User: What is the target, and where does the binder sit on it?

Target: MLKLTNKVEYGIRALLRLHLNGSLTTKELSYIELIPESFLERIMVEFKNAGIVEGKRGPKGGYYLKKKPDDIKIIEIIELLEGKFGIVKCIESDNNCSFISMCLMKGFWKKMNEQIENFLSKITLKDIIDEMRK

Starting binder: NKYPPFSFERMYEFLRENPNLGPDEDETALEYVERLSEEDRAEFERKFKEYYERNGFLPPNASLEHIMRAAYIETKVYMRQKAEQ

Folding the sequences together gives this model.
């Protein structure tokens, strides 16, 4: 079954909360979303390095969104946190096709992966916000 | 799982019954709310009611604890934003 990792889920929830509440510390995010603070610290560093969030300095500092929700694509979050998107090992660039049937099916897997990537590339954080409660 | 109808009396009873749910380690949940100004306390009450009635950004099956945590954080943000103005 295709499934988002906890890291991707937590990252998206953190960004949604920052949009809703503005600037929050990792402790505040951990408190409201019930995500381990150390895990959030690592995620926020990745988001900051990618220009998605920015940190405030000072004792009451926190993180805030640097990009508008409409400019944050979900596929970009997935690839930032988990690396190259691939539904099967053969698509992940260092694949080894052990059997002729897997090699023959590689074109089908690649096409399927491209369709999923294309769909996800059209989904932004704003789309998720719009799908949530009004 | 539908919640019973909201009342402020029941909200405060829940705070008393769950002293460890406050946003700060040095005080109970009720002590936190009681030290707020009238304006800030009204904001906490309003946000708690909003989330309780499923009008906020929480999962449909959010626990009463999660509702309290959301209300606490939004009240802290409200207070912070006023101080910055």
């Amino acid at each position: 079954m295709l499934k988002l990792t906890n890291k991707v889920e937590y990252g998206i929830r953190a960004l949604l909360r920052l949009h809703l509440n503005g600037s929050l510390t990792t402790k505040e995010l951990s408190y409201i979303e019930l995500i381990p603070e150390s895990f959030l610290e690592r995620i926020m560093v990745e988001f900051k390095n990618a220009g998605i969030v920015e940190g405030k300095r000072g004792p009451k500092g926190g993180y805030y969104l640097k990009k508008k929700p409409d400019d944050i694509k979900i596929i970009e979050i997935i690839e930032l946190l988990e690396g190259k998107f691939g539904i099967v090992k053969c698509i992940e660039s260092d694949n080894n096709c052990s059997f002729i049937s897997m090699c023959l099916m590689k074109g089908f897997w690649k096409k399927m992966n491209e369709q999923i990537e294309n769909f996800l590339s059209k989904i932004t954080l704003k789309d998720i916000i719009d799908e949530m409660r009004k | 799982n539908k919640y019973p109808p909201f009342s402020f009396e029941r909200m405060y009873e829940f705070l008393r019954e769950n002293p460890n749910l406050g946003p700060d380690e040095d005080e109970t949940a009720l002590e936190y709310v009681e030290r707020l100004s009238e304006e800030d306390r009204a904001e906490f009450e309003r946000k708690f009611k909003e989330y309780y009635e499923r009008n906020g950004f929480l999962p449909p099956n959010a626990s009463l604890e999660h509702i309290m945590r959301a209300a606490y954080i939004e009240t802290k943000v409200y207070m912070r934003q006023k101080a910055e103005q």

Reply: The target is a bacterial Rrf2 family transcriptional regulator. Its mostly helical site combines a hydrophobic patch around Tyr31 and Ile32 with charged Arg17, Lys27 and Glu28. The 85-residue minibinder meets it through helices 3 and 4 and a loop. All structures and outcomes here come from computation, not measurement.

User: What do the binder mutations F57L and A70K do?

Reply: Phe57 rests against target Leu20 and Met132, its backbone hydrogen-bonding to target Arg17; Ala70 contacts target Ile32. The pair is expected to reduce affinity sharply. No reliable binding pose emerges, perhaps because lysine crowds a hydrophobic contact.

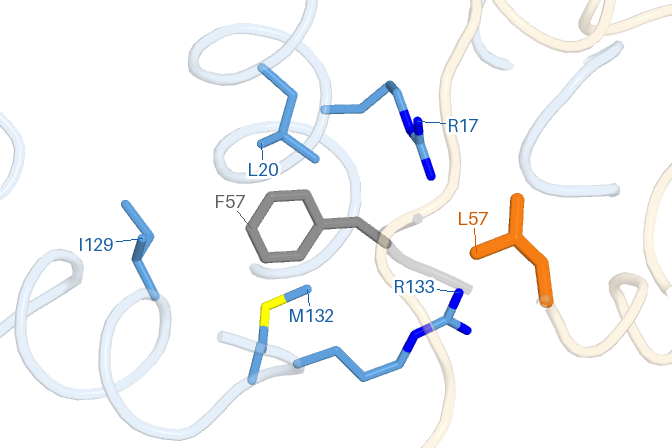
F57L overlaid on the earlier pose, with the old side chain gray, the new one orange, and target residues including Arg17, Leu20 and Met132 blue. These views use one predicted model apiece and draw its polar contacts as dashes; the text follows the consensus of the predictions, so the two can differ.

User: And I73V with E74K?

Reply: On helix 4, Ile73 nestles among target Glu28, Tyr31 and Ile32, while Glu74 grazes target Arg17 and Asn21. Greatly reduced affinity is expected, with no dependable pose. Valine may underfill the patch, and lysine may repel Arg17.

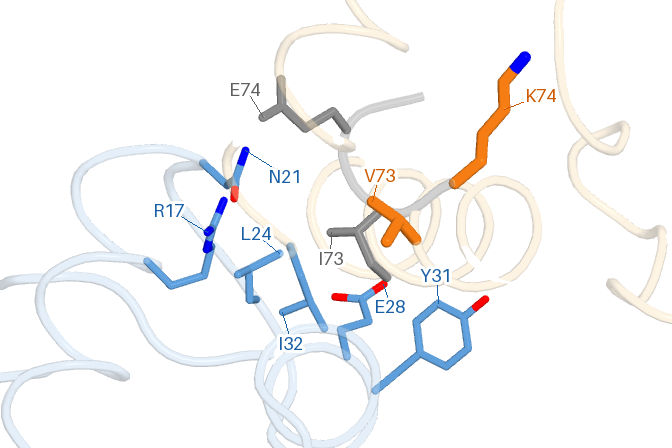
I73V and E74K overlaid near target Arg17, Asn21, Tyr31 and Ile32.

User: What about Y72M and R80K?

Reply: Tyr72 leans on target Tyr31. Arg80 forms a salt bridge with target Glu28 and hydrogen-bonds to the target's Ser23 backbone. This mutant is expected to reduce affinity. Its placement is uncertain, leaving the cause unresolved.

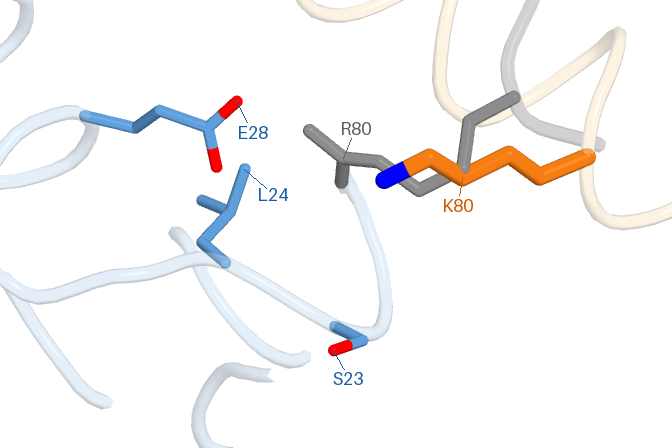
R80K beside target Ser23, Leu24 and Glu28.

User: How do R54K and I73K fare?

Reply: Arg54, on helix 3, has no stable contact; Ile73 covers the hydrophobic patch. Expected affinity falls steeply, and no clear pose forms. Burying lysine's charge is a plausible cost.

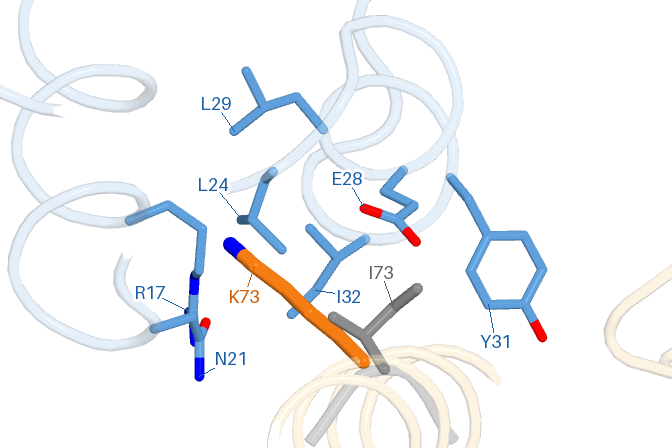
I73K overlaid near target Glu28, Tyr31 and Ile32.

User: What about L21A and T75A?

Reply: The backbone of loop residue Leu21 hydrogen-bonds to target Tyr31; Thr75 makes no lasting contact. These mutations are expected to enhance affinity, making this the current lead. Ala21 only brushes Tyr31, and binder Tyr51 and Arg69 lose hydrogen bonds, but binder Pro23 and Glu74 gain packing. The binder may settle differently.

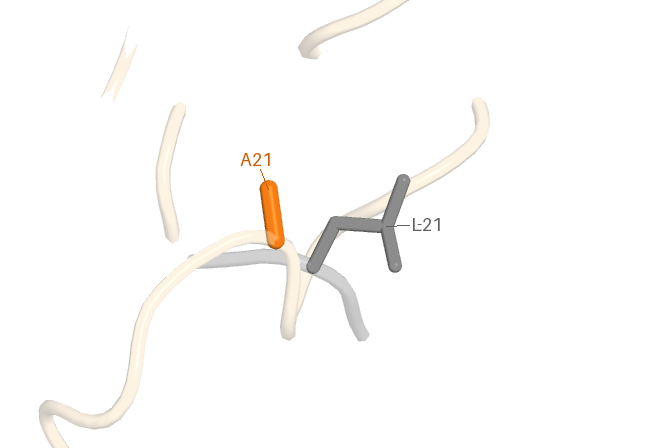
L21A, with the old binder overlaid on the new pose.

User: And F57R with H66F on that lead?

Reply: Phe57 contacts target Arg17, Leu20 and Met132. His66, on helix 4, hydrogen-bonds to the target's Ile32 backbone and touches its Leu34. Reduced affinity is expected. Phe66 lies against target Ile32, Glu33 and Leu34, while Arg57 disengages. The new packing may not repay the lost contacts.

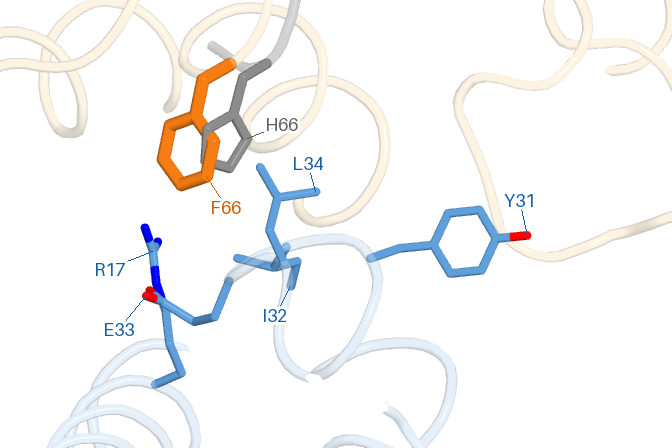
H66F beside target Ile32, Glu33 and Leu34.

User: What do A21E and E25I do?

Reply: In the loop, Ala21 skims target Tyr31 and Glu25 pairs with target Lys27. They are expected to reduce affinity considerably when replaced this way. Glu21 packs against Tyr31, but Ile25 loses the salt bridge, which probably matters more.

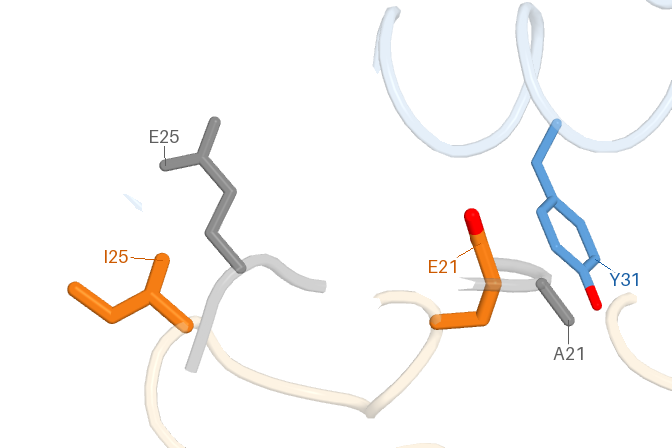
A21E and E25I near target Tyr31, with the old binder overlaid.

User: How about Y51W and R80L?

Reply: Tyr51, on helix 3, grazes target Asn21; Arg80 holds target Ser23 and Glu28. A large reduction in affinity is expected, without a trustworthy pose. Tryptophan's bulk or the lost charge could contribute.

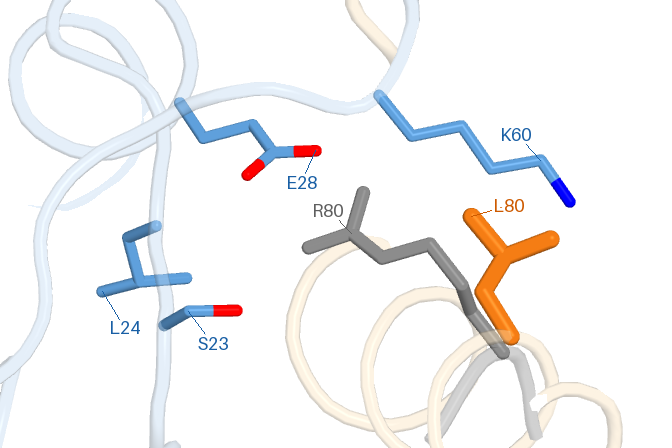
R80L overlaid near target Ser23 and Glu28.

User: And F57I with I73L?

Reply: Phe57 contacts target Arg17, Leu20 and Met132; Ile73 spans target Glu28, Tyr31 and Ile32. The swaps are expected to reduce affinity. Ile57 disengages and Leu73 misses Glu28, suggesting that shape matters alongside hydrophobicity.

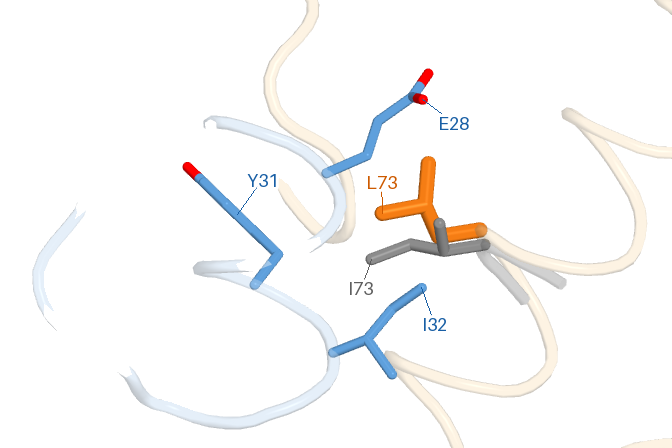
I73L against target Glu28, Tyr31 and Ile32.

User: What about F8K and G56A?

Reply: Neither Phe8, on helix 1, nor Gly56, on helix 3, consistently touches the target. Enhanced affinity is expected, and this mutant becomes the current lead. Neither replacement makes steady contact, but binder Arg54 now meets target Leu20, while binder Arg80 loses its hydrogen bond. Alanine may stabilize helix 3, though its contribution is not isolated.

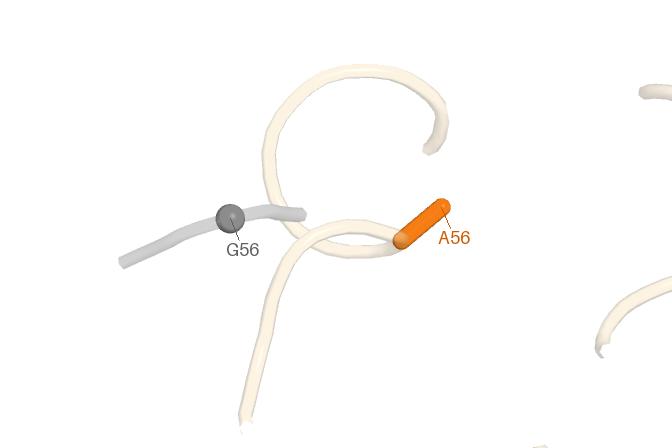
G56A, with the old binder overlaid on the new pose.

User: How do N20Y and I73R fare?

Reply: Loop residue Asn20 brushes target Tyr31, in the patch that Ile73 covers. This pair is expected to reduce affinity severely. No convincing pose appears; arginine probably suits that hydrophobic surface poorly.

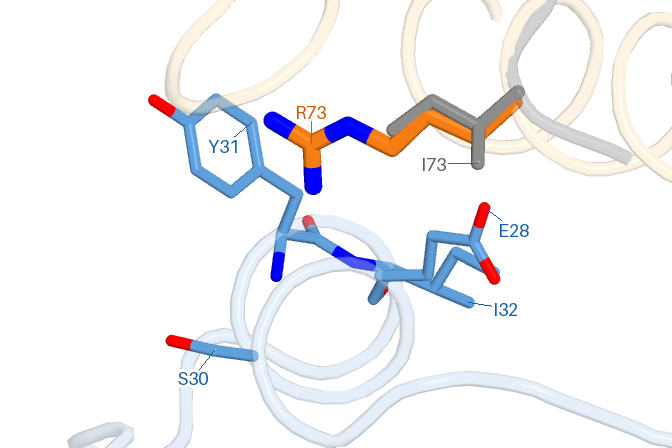
I73R overlaid near target Glu28, Tyr31 and Ile32.

User: And E53A with F57R?

Reply: In the current lead, neither Glu53 nor Phe57 on helix 3 keeps a target contact. The mutations are expected to enhance affinity, and both carry forward. Neither new residue engages the target, so contacts do not explain the gain. Unlike earlier, F57R has no packing to lose.

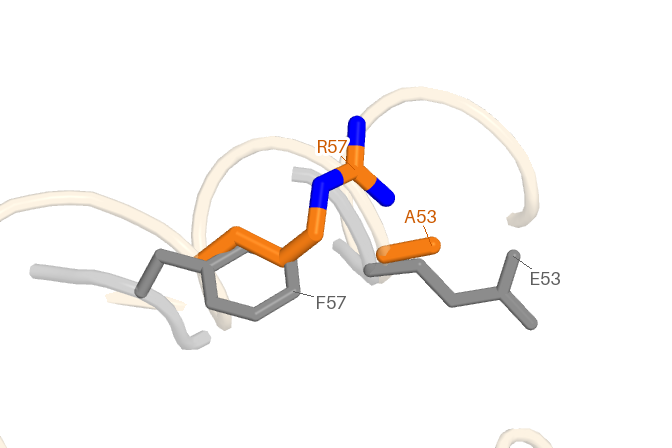
F57R and E53A, with no target residue close enough to draw.

User: What do P23I and N55Y do?

Reply: Loop residue Pro23 rests on target Lys27 and Tyr31; Asn55 hydrogen-bonds to target Arg17. Expected affinity drops sharply. Ile23 adds contact with target Glu28 and Tyr55 keeps the hydrogen bond, but binder Arg54 releases target Leu20 and Asn21. Larger side chains may shift helix 3.

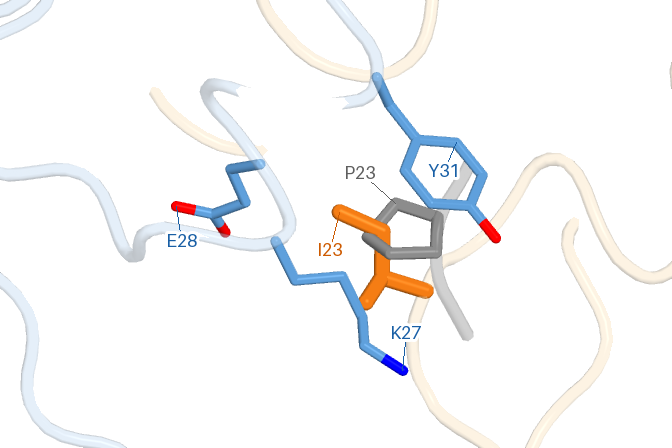
P23I beside target Lys27, Glu28 and Tyr31.

User: What about L58F and R80S?

Reply: Loop residue Leu58 grazes target Arg17 and Met132; Arg80 pairs with target Glu28. Affinity is expected to stay about level, so the current lead stands. Phe58 settles against Met132, possibly offsetting the salt bridge that Ser80 cannot make.

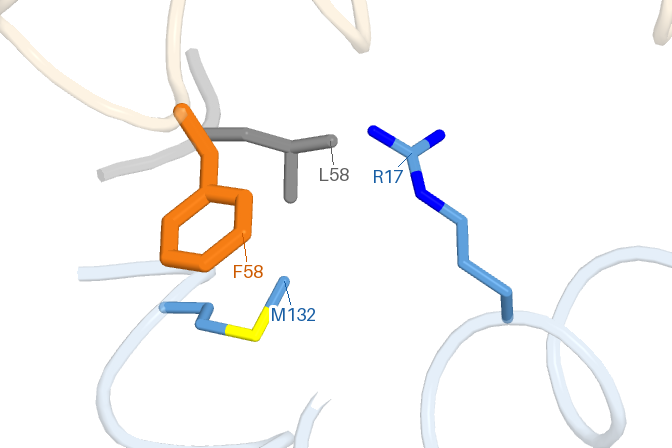
L58F near target Arg17 and Met132.

User: And A70E with E74Q?

Reply: Ala70 lightly touches target Ile32. Glu74 forms a salt bridge with target Arg17 and hydrogen-bonds to target Asn21. The combination is expected to reduce affinity greatly, leaving no reliable pose. It may put charge against a hydrophobic surface while removing a useful charge pair.

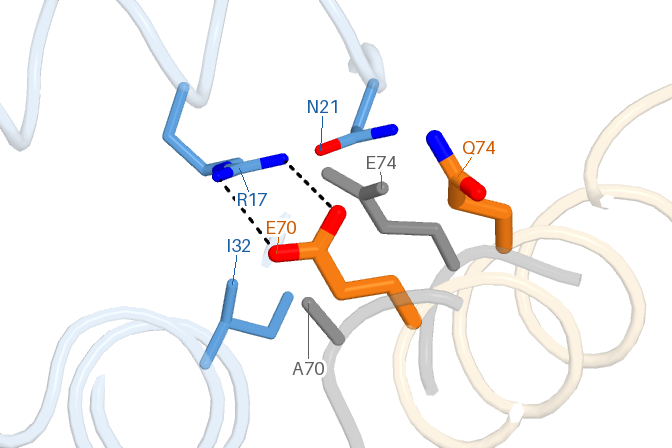
E74Q and A70E near target Arg17, Asn21 and Ile32.

User: How about N55K and R80N?

Reply: Asn55 hydrogen-bonds to target Arg17, and Arg80 pairs with target Glu28. Much lower affinity is expected. Both links vanish, as do binder Arg54's contacts, although the binder's backbone at 56 and 57 now reaches Arg17. Repulsion between Lys55 and Arg17 may rearrange this edge.

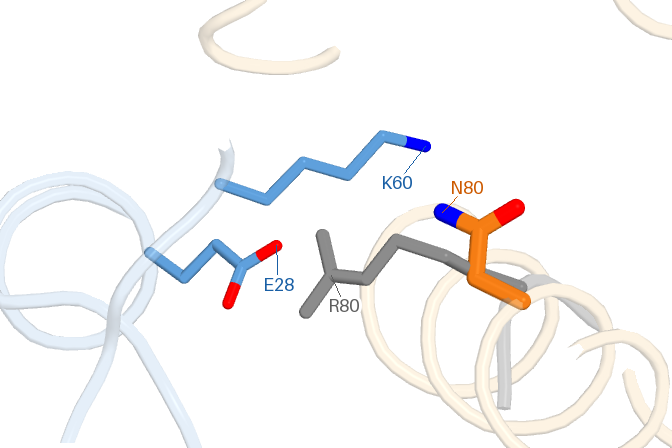
R80N near target Glu28 and Lys60.

User: What do E25P and R80P do?

Reply: Glu25 and Arg80 pair with target Lys27 and Glu28, respectively. The prolines are expected to reduce affinity markedly, and the pose is uncertain. Neither can form a salt bridge, and Pro80 may distort helix 4.

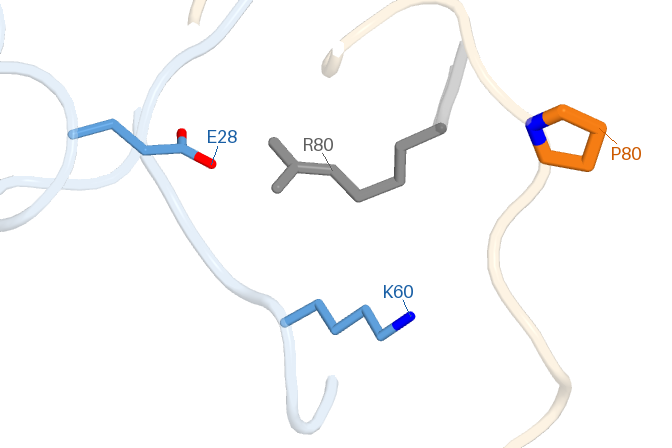
R80P overlaid near target Glu28 and Lys60.

User: And E25D with I73K?

Reply: Glu25 reaches target Lys27; Ile73 sits among target Glu28, Tyr31 and Ile32. A steep loss of affinity is expected. Lys73 keeps those neighbors, probably at the cost of partly burying its charge. Asp25 loses the salt bridge, perhaps because it is shorter.

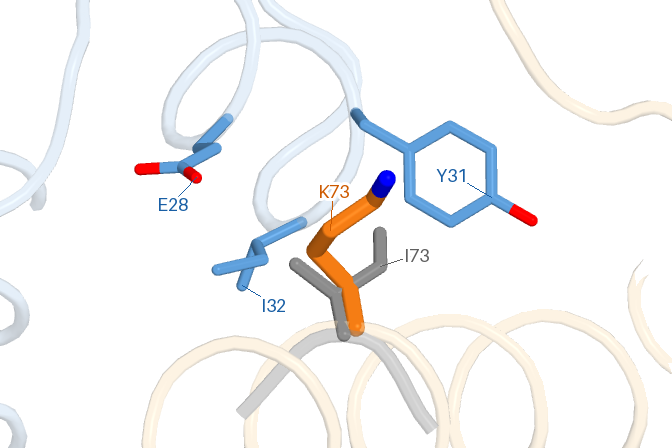
I73K against target Glu28, Tyr31 and Ile32.

User: What about P23L and N55D?

Reply: Pro23 touches target Lys27 and Tyr31; Asn55 hydrogen-bonds to target Arg17. This mutant is expected to reduce affinity substantially. Asp55 gains a salt bridge to Arg17, but Leu23 trades Lys27 for target Glu28, and binder Arg54 loses its hydrogen bond to target Asn21. Losing proline may loosen the loop.

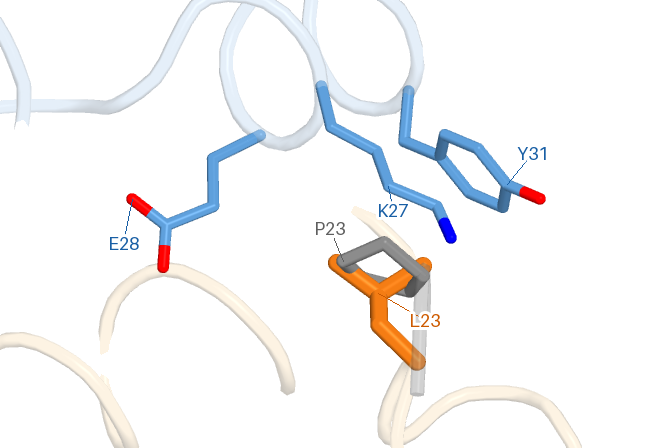
P23L beside target Lys27, Glu28 and Tyr31.

User: Which design is best overall?

Reply: The current lead, carrying F8K, L21A, E53A, G56A, F57R and T75A. Together these are expected to enhance affinity greatly over the start, with a confidently modelled interface.

Final binder: NKYPPFSKERMYEFLRENPNAGPDEDETALEYVERLSEEDRAEFERKFKEYYARNARLPPNASLEHIMRAAYIEAKVYMRQKAEQ

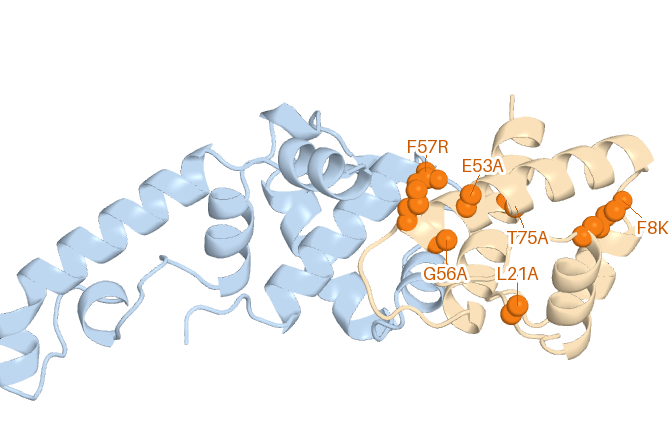
The final complex, with the target pale blue, the binder pale orange and mutated side chains as orange spheres.

User: What does this target want from a binder?

Reply: The predictions favor a branched hydrophobic residue, specifically Ile73, against target Tyr31 and Ile32, with rigid Pro23 also on Tyr31. Around them they favor complementary charges: binder Glu25, Glu74, Arg80 and Glu84 pair with target Lys27, Arg17, Glu28 and Lys56, respectively, although Arg80 appears replaceable by serine alongside L58F. Binder Arg54, Asn55, His66 and Gln81 supply hydrogen bonds, and Val77 covers target Leu24.

The predicted gains come from mutations at or beyond the interface's edge, often to alanine. The predictions disfavor charge at binder positions 70 and 73, proline within helix 4, and replacing Pro23, Glu25, Asn55 or Glu74. Because every mutant pairs two mutations, these single-position preferences remain inferences.